Engineer: How does an antibody grip a small protein surface where charged side chains, which prefer water, lie among greasy ones, which prefer burial? The target is YcfA from Bacilli, a predicted RNA-binding protein of the HicA-like family.

Its sequence is: MPELPNVSGKELVSALQRAGWTVRRIEGSHYIMWKDGSPPFPIPVHGNKDLRKGTLKNILQQSGLTVEELIRILGK

The starting antibody Fv is: VH: QVQLVQSGAEVKKPGSSVKVSCKASGGTFDTDAFHWVRQAPGQGLEWIGRIIPILGIINYNQKFKGRATITADKSTSTAYMELSSLRSEDTAVYYCARESLRYLEPKTYWGQGTLVTVSS VL: QIQLTQSPSSLSASVGDRVTITCSASSSITFLYWYQQKPGKAPKAWIYYGSNLASGVPSRFSGSGSGTDYTLTISSLQPEDFATYYCQQEGSDQDTFGGGTKVEIK

Here is the predicted structure of the unmutated complex.
């Protein structure tokens, strides 16, 4: 089981875009991710600041992106 | 007040490329989506793609992947669409359109259109 | 890619008529828009999210529908309403336009 990487909200939005998600709306610092047929969810984006690991885990669960896929997209 | 001003008409030969610009004034350039849509003479509207400049998020109509390149320059608030390997069937008016991601009423602004004519 | 079929492709009507045009999607869609376009002009946003009138659109226009079947209705056609109307869906990856419905004066 790979460990959760250090990743910013900005990087995660980009990774999700490659997995077929788009930004539907922007509400303050929250980017509302959307993909046809899936419930939307927010990603907090604060410049290059890394997400808390709990937040990252929840986003991976909501998006269906695996840790292995995320690492591959990020090139880490 | 939001405005979109596009570059002027162009006449191109088959096999060449064209790059159309769309300068935005007013509003929030970075966080809006900018769409490119074309209309051949006497025909309907055809979506080419969109960009959200803040993160460089780009989606293309599959028909144009490999030929269309959509970019944005934040410093000049300008979106661009370049179409390569031009053919006569690419003759059309090319529009840019702004979609708001922060307000409920999306796609309220369209550029004036840019006629691109491809002929021998 | 989702296909949008507009019906009819054209129609002739008199001032005062009730006009209904339809947009049918090949599979369920979430975000449906209508645009009005007059010859030589850029399209104008007309109806968004299936039923919301864009700013400045007269109340004689209405939109309805969900899933795959959407309609635009003009309750009493006016001279300024002669135009081509396009539906458009916005997807997470791909957008699609319908073929348009030209509304002409009889």
């Amino acid at each position: 089981m790979p460990e959760l990487p250090n990743v910013s909200g900005k990087e995660l939005v980009s990774a999700l875009q490659r997995a077929g998600w788009t930004v539907r709306r922007i509400e303050g610092s929250h980017y509302i991710m959307w993909k046809d047929g899936s419930p939307p969810f927010p990603i907090p984006v604060h410049g290059n600041k890394d997400l808390r690991k709990g937040t990252l885990k929840n986003i991976l669960q909501q998006s269906g992106l695996t840790v292995e896929e995320l690492i591959r997209i990020l090139g880490k | 007040q939001v405005q979109l001003v596009q570059s002027g008409a162009e006449v191109k030969k088959p096999g060449s490329s064209v790059k159309v610009s769309c300068k935005a004034s007013g509003g929030t350039f970075d966080t809006d989506a900018f769409h490119w849509v074309r209309q051949a003479p006497g025909q309907g509207l055809e979506w080419i793609g969109r960009i959200i400049p803040i993160l460089g998020i780009i989606n293309y109509n599959q028909k144009f992947k490999g030929r269309a390149t959509i970019t944005a320059d934040k410093s000049t608030s300008t979106a661009y669409m370049e179409l390569s390997s031009l053919r006569s069937e690419d003759t059309a008016v090319y529009y840019c359109a702004r979609e708001s991601l922060r307000y409920l009423e999306p796609k309220t602004y369209w550029g004036q259109g840019t006629l691109v004519t491809v002929s021998s | 890619q989702i296909q949008l079929t507009q019906s009819p492709s054209s129609l002739s009507a008199s001032v005062g008529d009730r006009v209904t045009i339809t947009c049918s999607a090949s599979s369920s869609i979430t975000f449906l828009y209508w645009y009005q376009q007059k010859p030589g002009k850029a399209p104008k946003a007309w109806i968004y999210y299936g039923s919301n009138l864009a700013s400045g659109v007269p109340s004689r226009f209405s939109g309805s529908g969900s899933g795959t079947d959407y309609t635009l209705t003009i309750s009493s056609l006016q001279p300024e309403d002669f135009a081509t109307y396009y539906c458009q869906q916005e997807g997470s990856d791909q957008d699609t336009f319908g073929g348009g419905t030209k509304v002409e004066i009889k």

Analyst: All structures and outcomes here are computed, with none measured by experiment. H: and L: mark the binder's heavy and light chains, and residues without a prefix are the target's. Numbering runs sequentially along each chain.

Engineer: Does H:Arg50 to Asn, in CDR-H2, do anything to binding at all?

Analyst: Yes, it greatly weakens predicted binding. The arginine only grazes Thr22, yet with asparagine the candidate has no reliable pose. So slight a contact doesn't explain the loss.

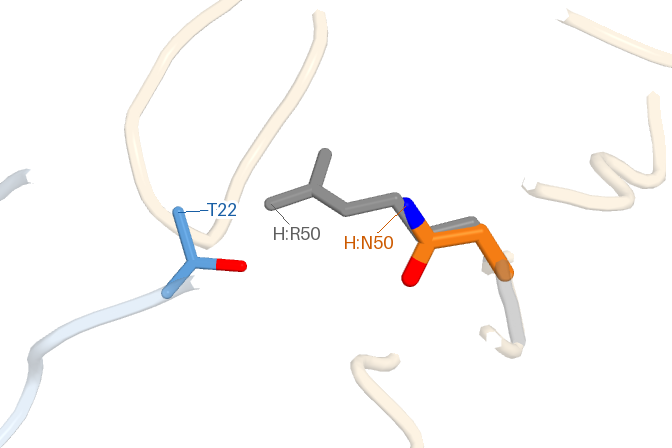
H:Arg50 to Asn near Thr22, overlaid on the earlier pose, with the old side chain gray, the new one orange and the target's residues blue. These views use one predicted model apiece and draw its polar contacts as dashes; the description keeps to bonds found in a majority of the models.

Engineer: Does L:Thr30 to Tyr, in CDR-L1, favour binding or disfavour it?

Analyst: The prediction disfavours it. Neither side chain holds a steady contact with the target. Elsewhere L:Tyr49 comes to rest against Arg24, but that brings no net benefit, and the cause of the decline is unclear.

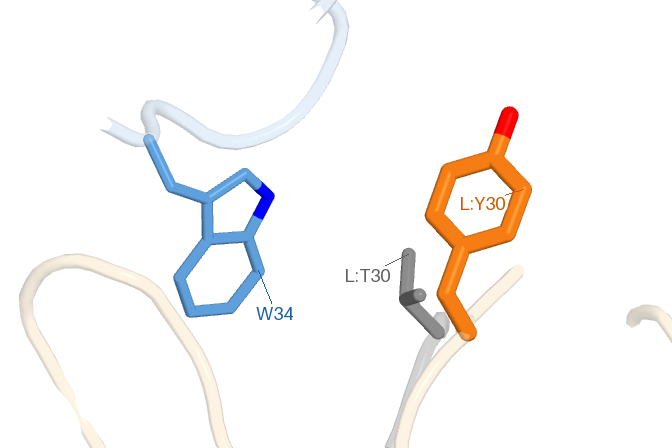
L:Thr30 to Tyr, shown with Trp34.

Engineer: Is L:Tyr33 to Asp together with L:Glu90 to Ile an upgrade or a downgrade?

Analyst: Neither; a predicted sideways move. L:Tyr33 in CDR-L1 hydrogen-bonds to Arg24, and L:Glu90 in CDR-L3 forms a salt bridge with it. The aspartate makes no lasting contact, and the isoleucine only brushes Arg24 and Trp34. Perhaps those polar bonds barely repay the cost of shedding water. The start remains the running best.

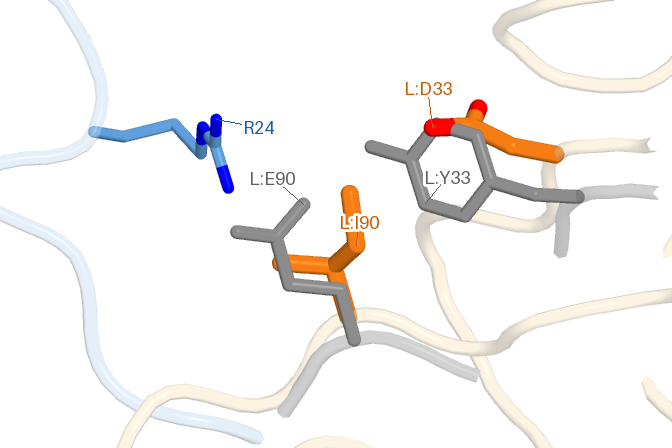
L:Tyr33 to Asp and L:Glu90 to Ile, shown with Arg24.

Engineer: What's the verdict on L:Ser92 to Lys, in CDR-L3?

Analyst: Unfavourable, with much weaker predicted binding. The serine nestles against Trp34 and Lys35 and hydrogen-bonds to Asp36 through both backbone and side chain. Lysine yields no dependable pose. Its charge might suit Asp36, but it is probably too long for this spot.

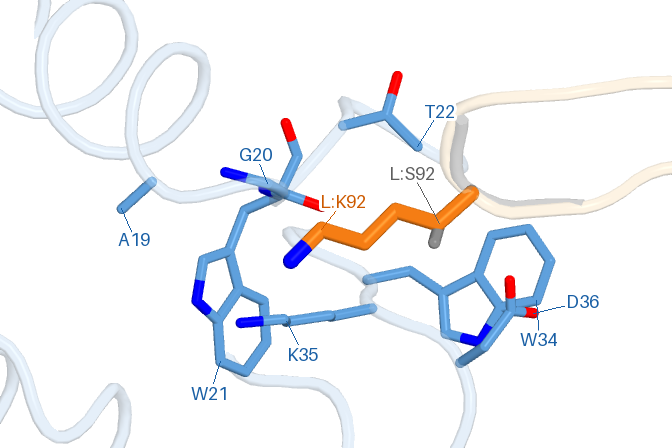
L:Ser92 to Lys, overlaid on the earlier pose near Gly20, Trp34, Lys35 and Asp36.

Engineer: Does L:Phe31 to Asn make any difference?

Analyst: Yes, it weakens modelled binding. This CDR-L1 ring lies against Arg24 and Trp34, and the asparagine candidate can't be placed with confidence. An aromatic face suits both an arginine's flat cation and a tryptophan's ring, and a small amide is probably a poor substitute.

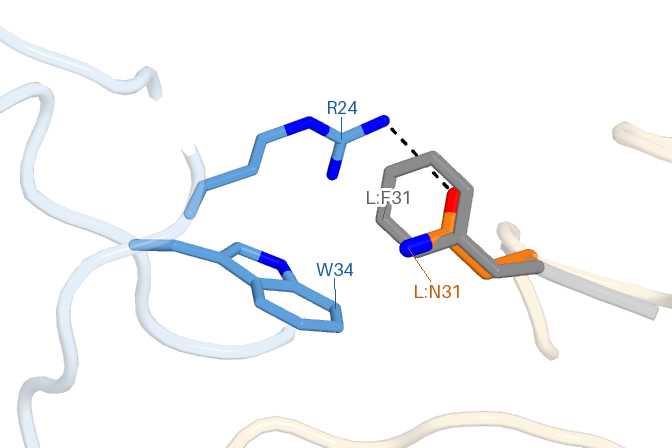
L:Phe31 to Asn, shown with Arg24 and Trp34.

Engineer: Does L:Tyr33 to Pro help binding or hinder it?

Analyst: It's predicted to hinder it badly. The tyrosine's hydrogen bond to Arg24 gives way to an uncertain pose. Since the candidate with aspartate here gets by without that bond, I suspect proline's constrained backbone distorts the site.

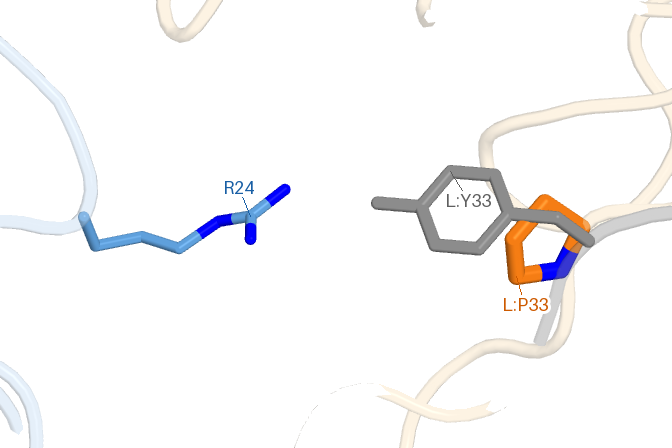
L:Tyr33 to Pro, overlaid on the earlier pose near Arg24.

Engineer: Is H:Ile57 to Leu with L:Phe31 to Pro a step up or down?

Analyst: A long step down in predicted binding. H:Ile57 in CDR-H2 sits against Gln17 and Val23, and L:Phe31 against Arg24 and Trp34. With both replaced, no trustworthy pose emerges. This candidate alone can't apportion the blame.

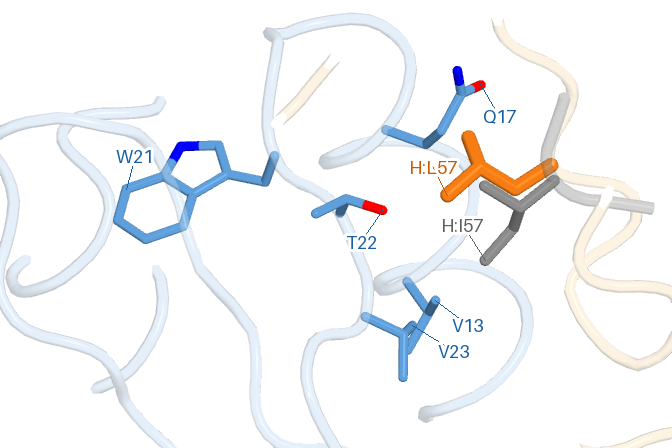
H:Ile57 to Leu, overlaid on the earlier pose near Val13, Gln17 and Val23.

Engineer: What's the verdict on H:Leu104 to Asp, in CDR-H3?

Analyst: Favourable: predicted binding improves. Both residues merely skim Arg25, so no new bond accounts for it. A negative charge near that arginine may be more useful than a greasy side chain with little to bury against. H:Asp104 joins the running best.

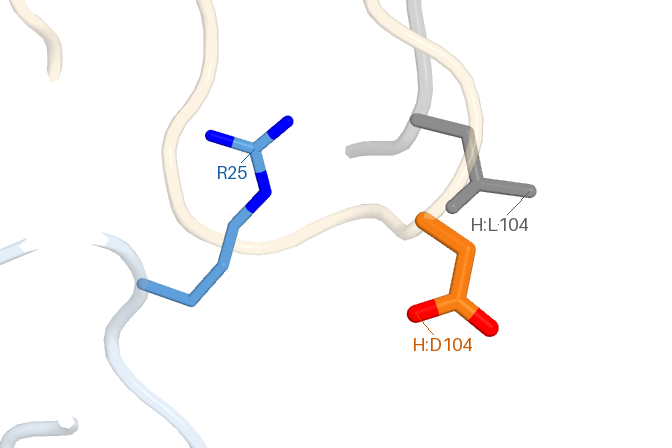
H:Leu104 to Asp, shown with Arg25.

Engineer: Does L:Phe31 to Asp affect binding?

Analyst: Yes, computed binding falls sharply. The ring's packing against Arg24 and Trp34 is gone, and no settled pose replaces it. Aspartate could in principle pair with the arginine, but charge apparently can't stand in for a broad nonpolar face.

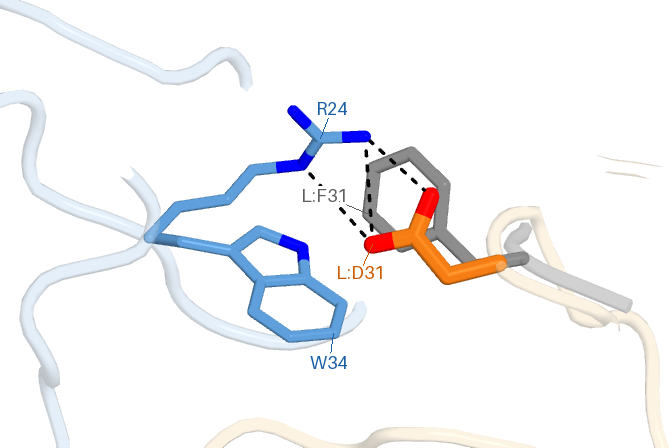
L:Phe31 to Asp, shown with Arg24 and Trp34.

Engineer: Does H:Ile54 to Val, in CDR-H2, favour binding or disfavour it?

Analyst: Neither, the prediction suggests. Valine leans on the target's Tyr31 as isoleucine does, so the extra carbon seems dispensable. The running best keeps isoleucine.

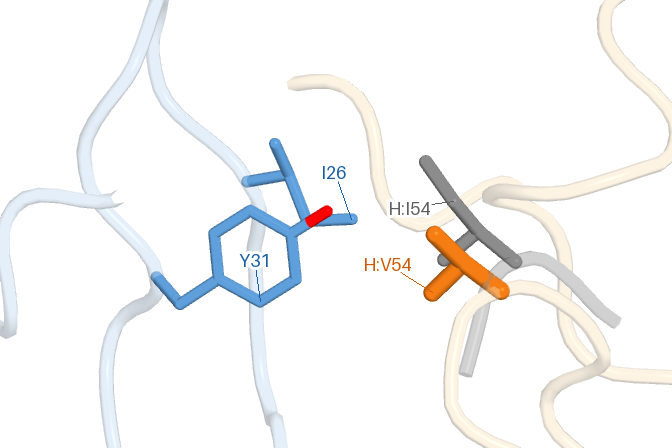
H:Ile54 to Val, shown with the target's Ile26 and Tyr31.

Engineer: Is L:Phe31 to Ser an upgrade or a downgrade?

Analyst: A large predicted downgrade. Serine is likely too small to cover Arg24 and Trp34 as the ring does, and the pose becomes uncertain. That fits the results with asparagine and aspartate.

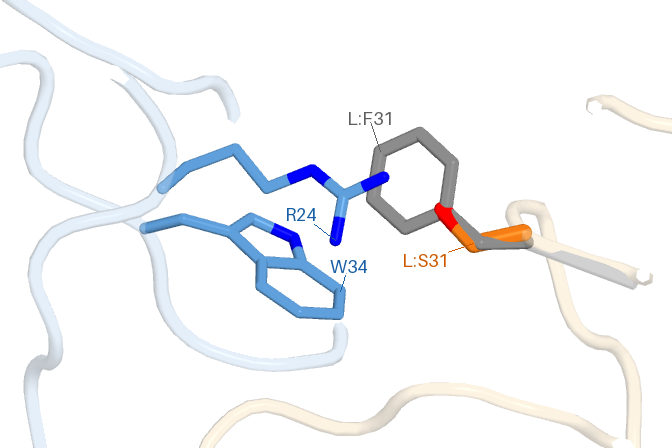
L:Phe31 to Ser, overlaid on the earlier pose near Arg24 and Trp34.

Engineer: What's the verdict on H:Ile57 to Leu by itself?

Analyst: Neutral. Predicted binding is about the same, and leucine keeps the packing against Gln17 and Val23. That points to L:Pro31 as the likely trouble in the earlier pair. The running best retains isoleucine.

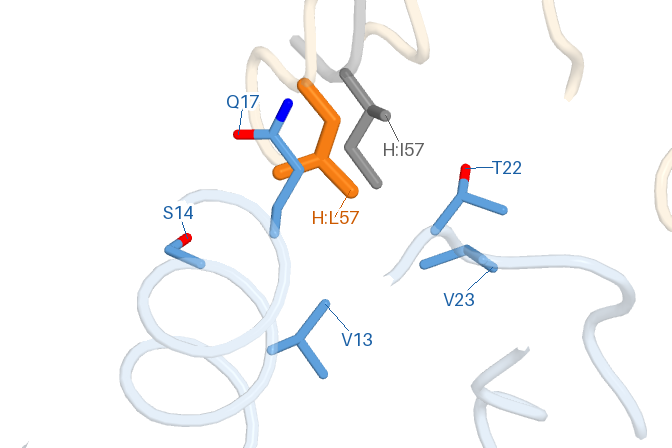
H:Ile57 to Leu, shown with Val13, Ser14, Gln17 and Val23.

Engineer: Does H:Arg50 to Tyr do anything to binding?

Analyst: Yes, it's expected to weaken it severely. Tyrosine hydrogen-bonds to Thr22, which arginine hardly reaches, but the binder shifts on the target. Taken with the asparagine result, this suggests that arginine helps maintain the binding geometry, and that the new bond can't compensate.

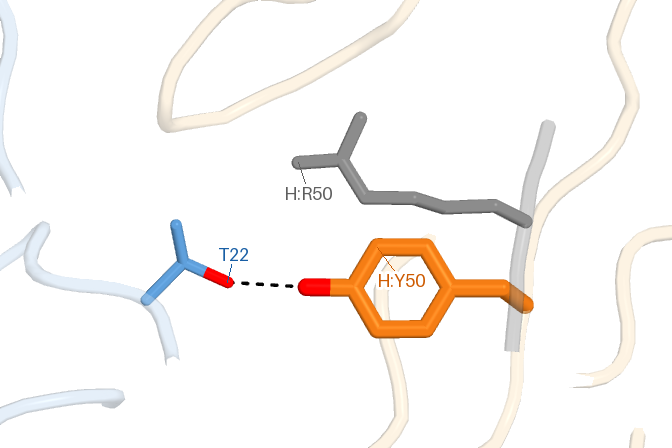
H:Arg50 to Tyr, shown with Thr22.

Engineer: Does L:Ser92 to Gln work for binding or against it?

Analyst: Strongly against it, in the model. The serine's close fit with Trp34, Lys35 and Asp36 gives way to an unreliable pose. Neutral glutamine fares poorly just as lysine does, so size is a likelier cause than charge.

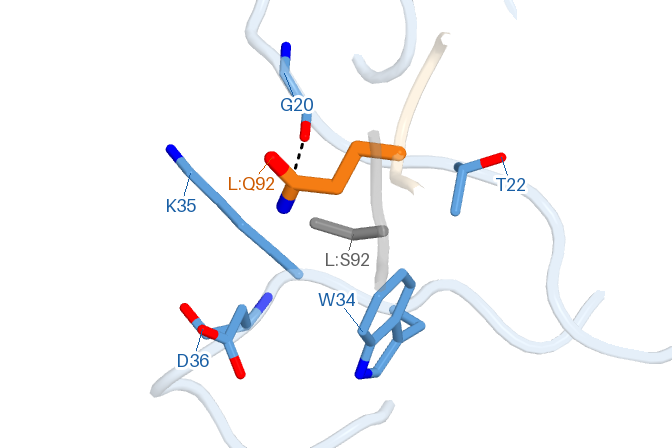
L:Ser92 to Gln, shown with Gly20, Trp34, Lys35 and Asp36.

Engineer: Is H:Tyr103 to Gly, in CDR-H3, an upgrade or a downgrade?

Analyst: A predicted upgrade. This position hydrogen-bonds to Arg25 through its backbone, so glycine keeps the bond. Relative to the running best, the backbones of H:Ser100 and H:Arg102 gain hydrogen bonds to Arg25, and the H:Arg102 side chain gains one to the backbone of Gly28. Glycine's flexibility may let the loop wrap more closely around Arg25. The change is carried forward.

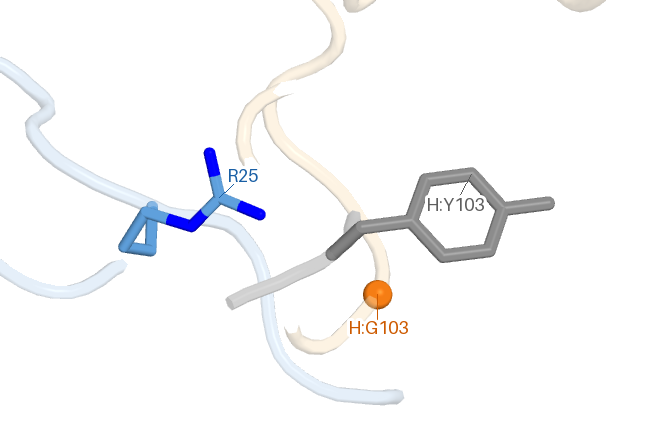
H:Tyr103 to Gly, shown with Arg25.

Engineer: What's the verdict on L:Asp93 to Thr, in CDR-L3?

Analyst: Neutral, with computed binding essentially unchanged. Aspartate has only a glancing contact with Asp36, while threonine settles against Gly20. The trade seems to be worth little, and the running best stays as it is.

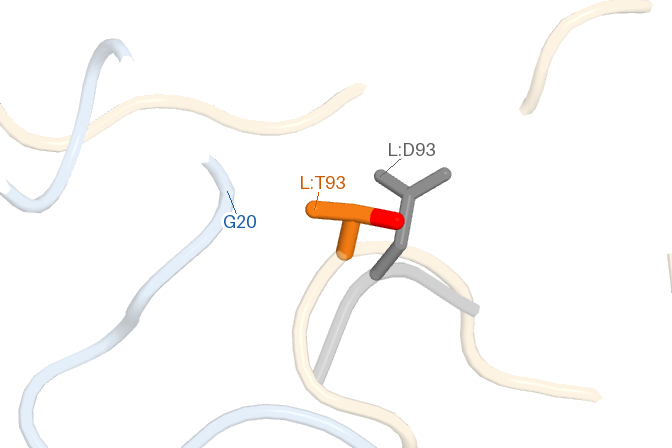
L:Asp93 to Thr, shown with Gly20.

Engineer: Does pairing H:Ile58 to Ala with L:Asp93 to Thr do anything?

Analyst: Yes, it strengthens predicted binding, and both changes are kept. In the running best, H:Ile58 in CDR-H2 has no stable target contact, whereas alanine lightly touches Gln17. L:Thr93 again trades Asp36 for Gly20. H:Ile52 gains packing against Val23, and H:Ile57 against Ser14 and Arg18, while H:Leu55 loses Lys10.

Since threonine alone is neutral, the gain appears to need the alanine, either by itself or in combination. A smaller side chain may let CDR-H2 reseat along the target's helix.

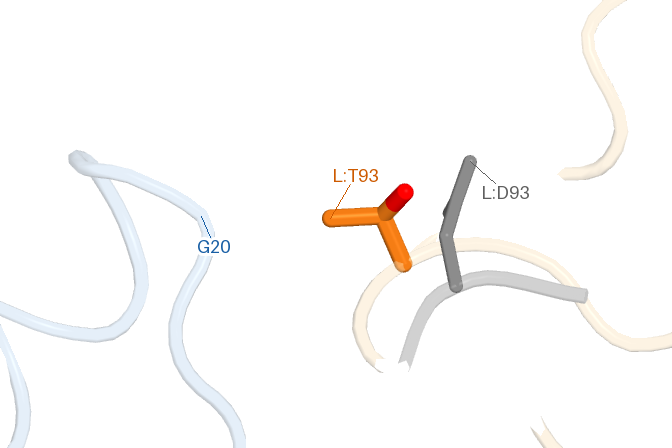
L:Asp93 to Thr in the paired candidate, shown with Gly20.

Engineer: Which design comes out best overall?

Analyst: The one carrying H:Ile58 to Ala, H:Tyr103 to Gly, H:Leu104 to Asp and L:Asp93 to Thr. Its predicted binding is far better than the start's, and its interface is confidently modelled.

Its sequence is: VH: QVQLVQSGAEVKKPGSSVKVSCKASGGTFDTDAFHWVRQAPGQGLEWIGRIIPILGIANYNQKFKGRATITADKSTSTAYMELSSLRSEDTAVYYCARESLRGDEPKTYWGQGTLVTVSS VL: QIQLTQSPSSLSASVGDRVTITCSASSSITFLYWYQQKPGKAPKAWIYYGSNLASGVPSRFSGSGSGTDYTLTISSLQPEDFATYYCQQEGSTQDTFGGGTKVEIK

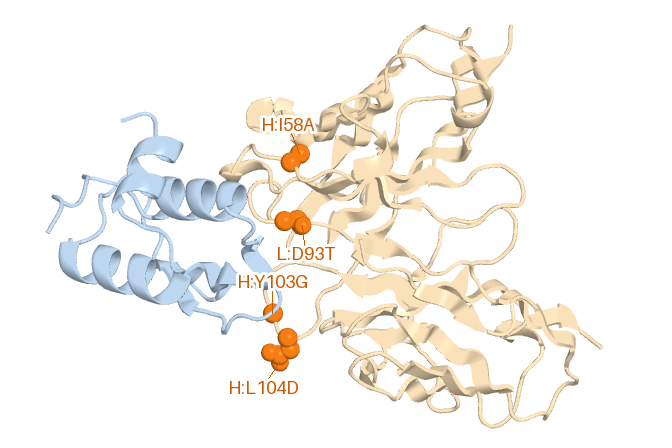
The whole final complex, with the target pale blue, the binder pale orange and the side chains that differ from the start as orange spheres.

Engineer: So what does this target want from a binder?

Analyst: On the light chain, the predictions favour an aromatic face at L:Phe31 against Arg24 and Trp34, and a small hydrogen-bonding side chain at L:Ser92 beside Asp36. L:Tyr33 and L:Glu90 bond to Arg24, but tolerate joint replacement by aspartate and isoleucine.

In CDR-H3, they favour a backbone that can bond to Arg25 and Ile26, with flexible H:Gly103 and acidic H:Asp104. In CDR-H2, aliphatic side chains at H:Ile52, H:Ile54, H:Leu55 and H:Ile57 cover Val23 and the helix from Lys10 to Arg18, and small H:Ala58 is favoured in the company of L:Thr93. Framework residue H:Lys74 lies close to Lys10, a possible repulsion that remains untested.

The predictions argue against small polar residues in place of L:Phe31, long ones in place of L:Ser92, tyrosine at L:Thr30, and proline at L:Tyr33 or, probably, L:Phe31. They also favour keeping H:Arg50, however little of the target it touches.